# Editing a minibinder against the bacterial toxin RelE

Target, the addiction module toxin RelE: MNWRVTFYNEKVEKKTLSFPKGILANFLHIVEMMEEYGPALGMPYTASIRDDLFEIRAKGKEGIGRSLFCTIKGQEIIILHSFVKKSQKTPKKEIDLARKRMKEVKQS

Starting binder, 66 residues: NPRAAMQRLVIKLGLALMEGEGDKESERQLRLAVAAGDAAEAKRVISAFGRKHSPELDYYAQRFFQ

In silico complex, binder last:
């Protein structure tokens, strides 16, 4: 069937819910496409960060919402960390947090 | 529940768009539906608003509130 998008925990969901409305609308658009076509949409919607870690890039007039995600078996996409940043590169601390969470979800 | 999580995002977007249009009645109805845990009512309110103001929002209501 189609892919499913889930959140690592309630804090990540709350952070994603806090996206400004333009960013949130684009995030929902990208999630809808990922659920239908799979996570490898490519730029401008998604990008590979490193190893098995990927990024949703939800552009709005308010900036860019970024959601780091991985996949696990069963066609599940897990949002590991969400934040808003203007910089062209995802900061190391955000990547490190997401990688730690990725190891946890893949271990289970 | 992954469907519930997407429903919450659609509700949040709906509330934000209703505020932007000044549609206090739809906003009030949606907040009441959410407080009651009434997904069917939330879907109806979001879809009715979306049909008038945002085809994308209406689409998300149909997609994620099946």
């Amino acid at each position: 069937m189609n892919w499913r998008v889930t959140f690592y925990n309630e804090k990540v969901e709350k952070k994603t819910l806090s996206f400004p409305k333009g960013i949130l609308a684009n995030f929902l658009h990208i999630v809808e496409m990922m659920e239908e076509y799979g996570p490898a949409l490519g730029m401008p919607y998604t990008a590979s960060i490193r190893d098995d870690l990927f990024e949703i890039r939800a552009k709005g007039k308010e900036g860019i919402g970024r959601s780091l995600f991985c996949t696990i078996k069963g066609q599940e996409i897990i949002i590991l960390h969400s934040f808003v940043k203007k910089s062209q590169k995802t900061p190391k601390k955000e990547i490190d947090l997401a990688r730690k969470r990725m190891k946890e979800v893949k271990q289970s | 529940n992954p469907r519930a999580a997407m429903q919450r995002l659609v509700i949040k977007l709906g509330l934000a768009l209703m505020e932007g249009e000044g549609d206090k009645e739809s906003e009030r109805q949606l907040r009441l539906a959410v407080a009651a845990g009434d997904a069917a009512e939330a879907k109806r309110v979001i879809s009715a608003f979306g049909r008038k103001h945002s085809p994308e929002l209406d689409y998300y209501a149909q997609r994620f509130f099946q």

The site on RelE is a hydrophobic patch formed by Val5 and Phe7 on a strand and Leu17, Leu24, Phe27 and Leu28 on helices, bordered by charged Glu13, Lys21, Glu32 and Glu35. The binder meets it with helices 1 and 4. Every structure and ranking here comes from computation, not from an assay.

## Leucine 9 to glutamate, arginine 63 to asparagine

What happens when both contact helices change charge? The mutant ranks far worse than the start and cannot be placed reliably. Binder Leu9 normally nestles against target Phe7, Leu17, Leu24, Phe27 and Leu28, while binder Arg63 forms a salt bridge with target Glu35. Burying a carboxylate is probably costly, though either edit could contribute.

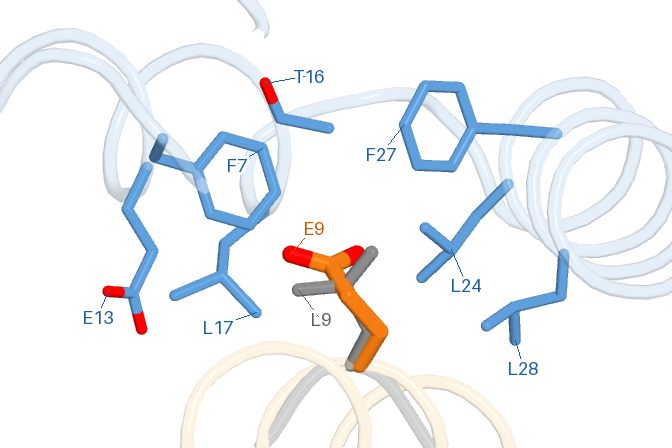
Leucine 9 to glutamate, with the old side chain gray, the new one orange and target residues, including Phe7 and Leu24, blue. Here and below, any dashes link polar atoms that lie close in one sampled model; a bond that most other predictions lack is treated as absent in the text.

## Alanine 5 to leucine, leucine 9 to tyrosine

How do larger side chains fare on helix 1? They rank far worse, leaving the pose uncertain. Binder Ala5 and Leu9 both lean on target Phe7, so enlarging them may crowd that ring.

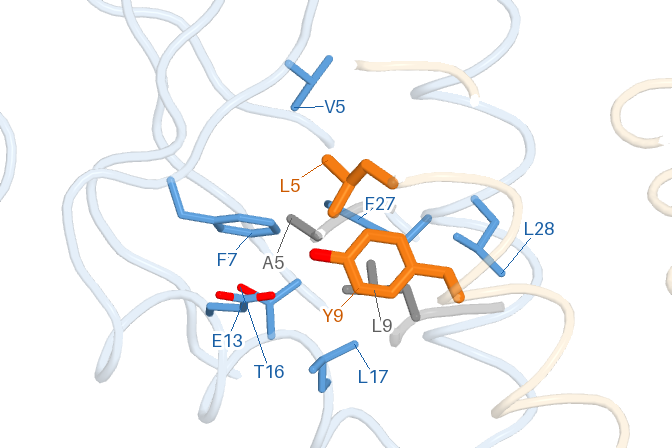
Alanine 5 to leucine and leucine 9 to tyrosine, near target Phe7 and Leu17.

## Leucine 9 to phenylalanine

What about a nonpolar ring alone? This too ranks far worse, with no dependable pose. Hydrophobicity is preserved, so the patch probably favors leucine's size and branched shape.

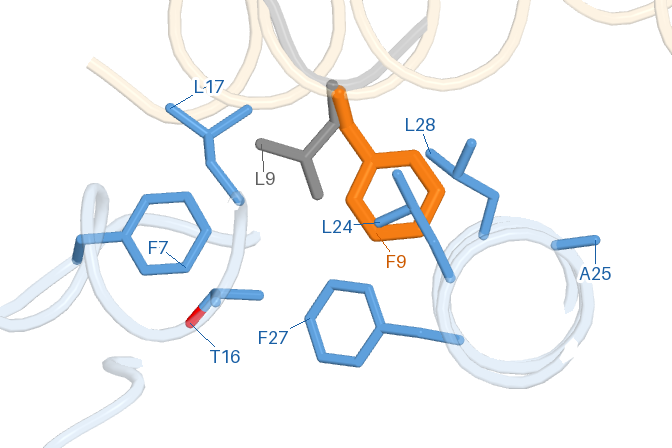
Leucine 9 to phenylalanine, among target Phe7, Leu17 and Phe27.

## Alanine 16 to tryptophan, arginine 63 to tyrosine

And aromatics at the edges of the site? The mutant ranks far better and becomes the best design so far. Binder Ala16 touches only target Lys21, whereas tryptophan also reaches target Pro20 and Leu24. Binder Tyr63 stays against target Glu32 and trades the salt bridge to Glu35 for packing and a hydrogen bond. This pair alone cannot show which edit matters.

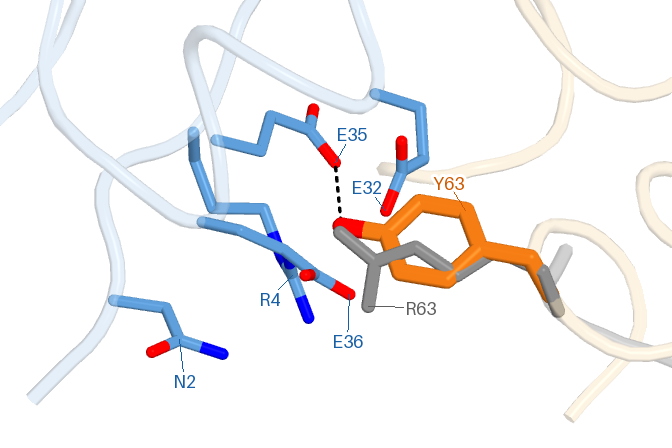
Arginine 63 to tyrosine, beside target Glu32 and Glu35.

## Serine 54 to aspartate, tyrosine 63 to arginine

What if arginine returns alongside an acidic loop residue? The result ranks far worse than the best design so far. Binder position 54 makes no lasting contact either way. Binder Arg63 regains its salt bridge but no longer packs against target Glu35, suggesting that a hydroxyl-bearing ring fits better here, although the loop edit may also hurt.

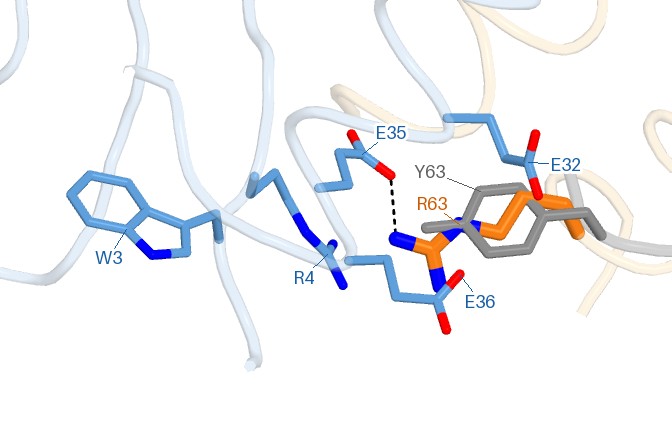
Tyrosine 63 to arginine, beside target Glu32 and Glu35.

## Tyrosine 60 to phenylalanine

What does removing a hydroxyl from helix 4 do? The design ranks better, and the edit is kept. The binder gives up a hydrogen bond to the backbone of target Ala25 and rests its ring against that residue instead, still touching target Leu28 and His29. This spot seems to prefer a nonpolar ring tip.

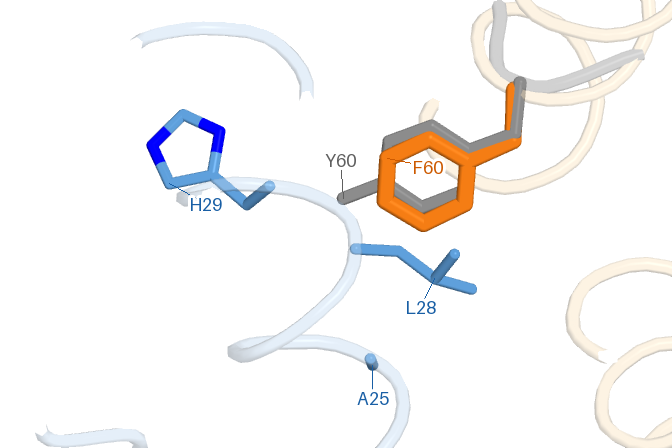
Tyrosine 60 to phenylalanine, with target Ala25, Leu28 and His29.

## Alanine 5 to valine

How does a small branch early in helix 1 fare? It ranks worse. Valine adds target Glu13 to alanine's contact with target Phe7, but binder Arg8 loses its salt bridge to Glu13 and binder Leu9 slips off Phe7. The added bulk appears to disturb its neighbors.

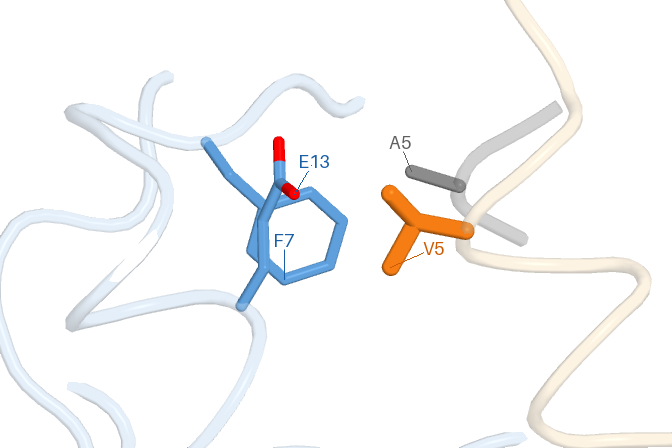
Alanine 5 to valine, beside target Phe7 and Glu13.

## Leucine 9 to tyrosine, valine 10 to serine

What do hydroxyls do midway along helix 1? The mutant ranks far worse, and its placement is unclear. Both original residues touch target Leu28, so the pair probably brings unwelcome polarity and a poorer shape to the patch.

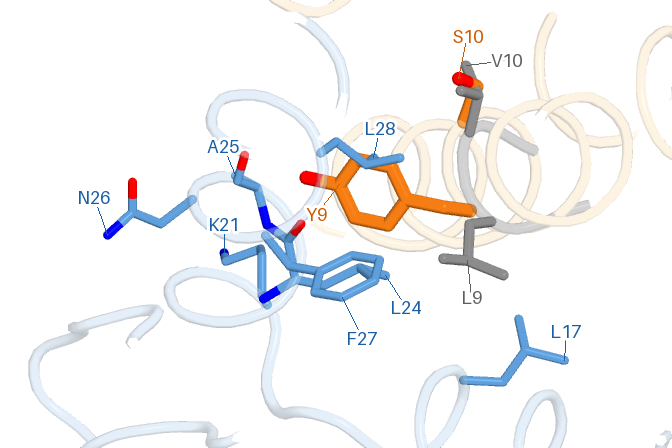
Leucine 9 to tyrosine and valine 10 to serine, near target Leu24 and Leu28.

## Leucine 9 to phenylalanine in the edited binder

How does this ring fare alongside binder Trp16, Phe60 and Tyr63? Again it ranks far worse. This time a pose is predicted: phenylalanine keeps leucine's partners and adds target Glu13 and Thr16, while binder Lys12 leaves target Leu24. The extra contacts may reflect crowding.

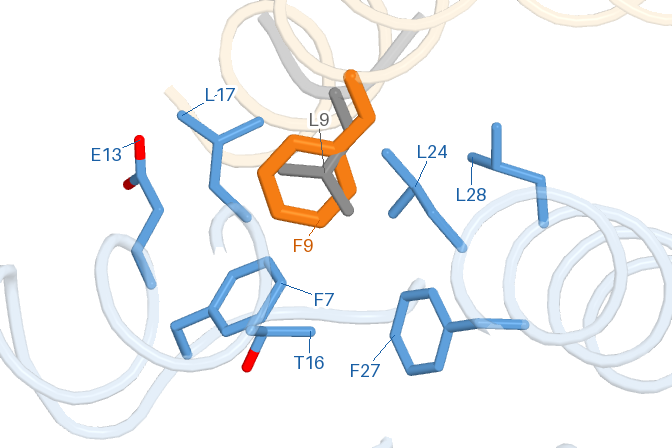
Leucine 9 to phenylalanine, with target Phe7, Glu13 and Thr16.

## Leucine 9 to tryptophan, tyrosine 59 to lysine

What about a larger ring plus a positive charge on helix 4? Together they rank far worse, without a trustworthy pose. Tryptophan may overfill leucine's place, and the second edit removes the ring and hydroxyl that meet target Glu32.

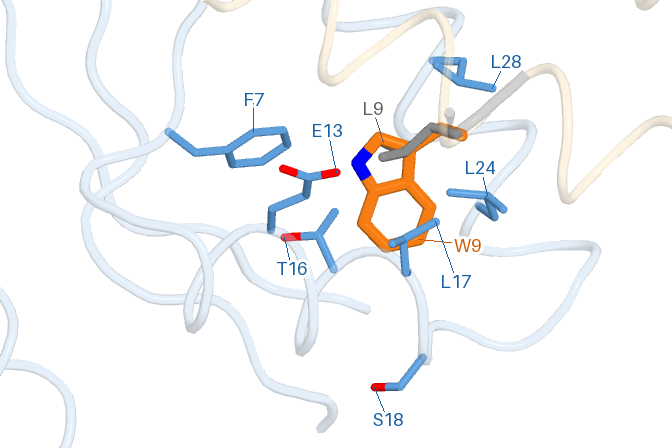
Leucine 9 to tryptophan, among target Phe7, Leu17 and Leu24.

## Leucine 32 to arginine

Does a charge on helix 2 matter? The ranking is about the same, and leucine stays. Neither side chain holds a contact with RelE, which probably explains the indifference.

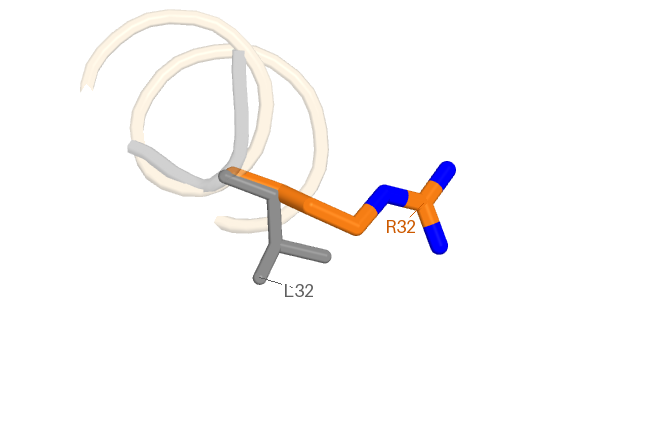
Leucine 32 to arginine, with no target residue near enough to draw.

## Tryptophan 16 to tyrosine, phenylalanine 64 to proline

What follows from replacing an aromatic on each contact helix? The design ranks far worse and has no clear pose. Binder Trp16 lies against target Pro20 and Lys21, and binder Phe64 against target Leu28, Val31 and Glu32. Proline removes the latter ring and may distort helix 4, though its effect is not isolated.

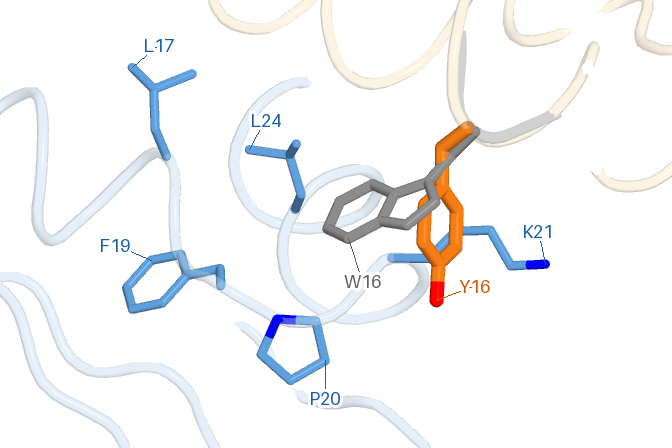
Tryptophan 16 to tyrosine, near target Pro20 and Lys21.

## Glutamate 56 to glycine

What if a helix 4 side chain is removed? The mutant ranks far worse and cannot be positioned with confidence. Binder Glu56 only grazes target Ala25, so contacts do not explain this. Glycine's flexibility may destabilize the helix.

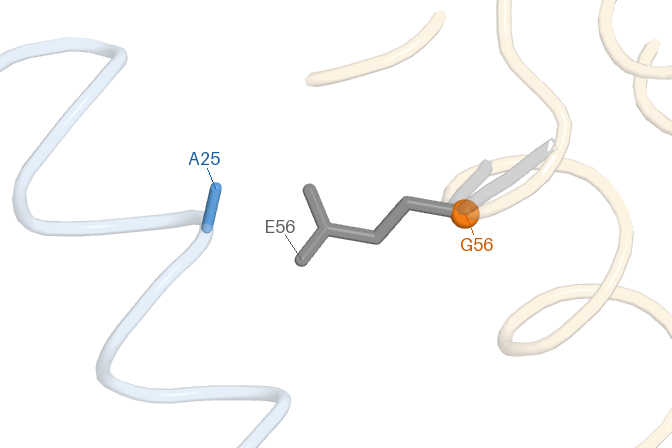
Glutamate 56 to glycine, near target Ala25.

## Tryptophan 16 to alanine, glycine 20 to aspartate

How about less bulk and a negative charge late in helix 1? The pair ranks better, and both edits carry forward. Binder Ala16 gives up target Pro20 but keeps Lys21. Where glycine had no stable contact, binder Asp20 lies against that lysine and forms a salt bridge, plausibly outweighing the lost ring.

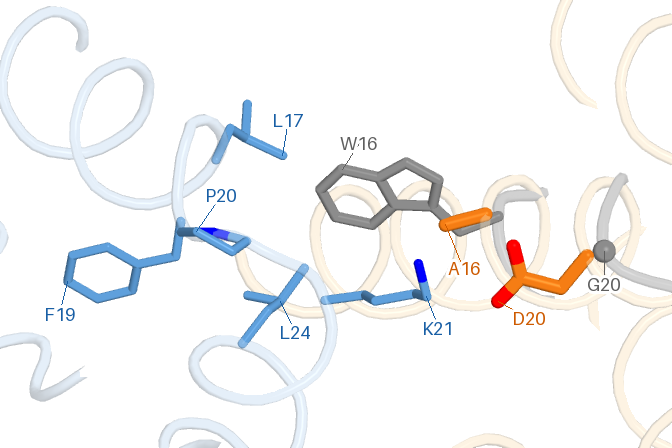
Tryptophan 16 to alanine and glycine 20 to aspartate, near target Pro20 and Lys21.

## Aspartate 20 to tyrosine, tyrosine 63 to histidine

What do these rings do at the site's edges? They rank far worse. Binder Tyr20 merely brushes target Lys21, with no salt bridge. Binder His63 keeps the hydrogen bond to target Glu35 but not the packing against it. Either loss could matter.

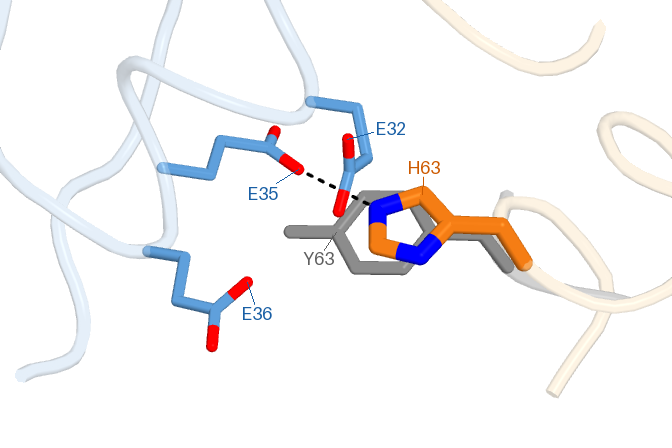
Tyrosine 63 to histidine, beside target Glu32 and Glu35.

## Aspartate 20 to isoleucine

And a branched hydrophobic residue at position 20? It ranks far worse. Isoleucine finds no consistent partner, and binder Ala16 also parts from target Lys21. This single edit supports the inference that the salt bridge secures this end of helix 1.

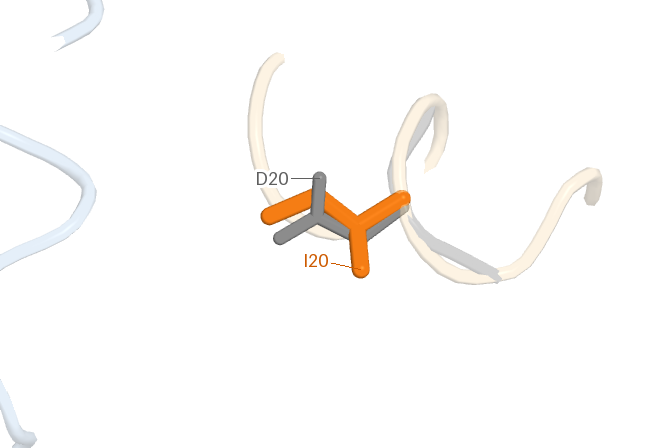
Aspartate 20 to isoleucine, with no target residue near enough to draw.

## What RelE wants from a binder

The best design overall carries glycine 20 to aspartate, tyrosine 60 to phenylalanine and arginine 63 to tyrosine. It ranks far better than the start, with a confidently predicted interface.

Final sequence: NPRAAMQRLVIKLGLALMEDEGDKESERQLRLAVAAGDAAEAKRVISAFGRKHSPELDYFAQYFFQ

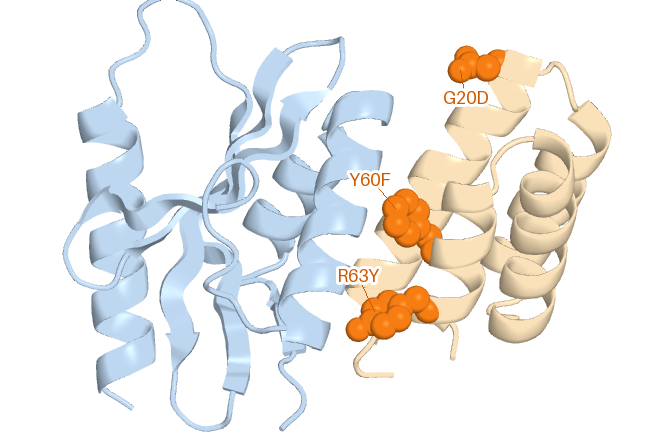
The final complex, with RelE pale blue, the binder pale orange and side chains that differ from the start as orange spheres.

On binder helix 1, the predictions favor Leu9 in the hydrophobic patch, flanked by Met6 and Val10, with a small Ala5 beside target Phe7 and an acidic Asp20 facing target Lys21. With that aspartate present, alanine suffices at position 16. On helix 4 they favor aromatics: binder Phe60 and Phe64 around target Leu28, and binder Tyr59 and Tyr63 hydrogen bonding to target Glu32 and Glu35, respectively.

The predictions argue against enlarging binder Leu9 or Ala5, removing the acid at 20, or placing glycine at 56. On the weaker evidence of paired edits, they also disfavor a negative charge at 9, arginine or histidine at 63, and proline at 64.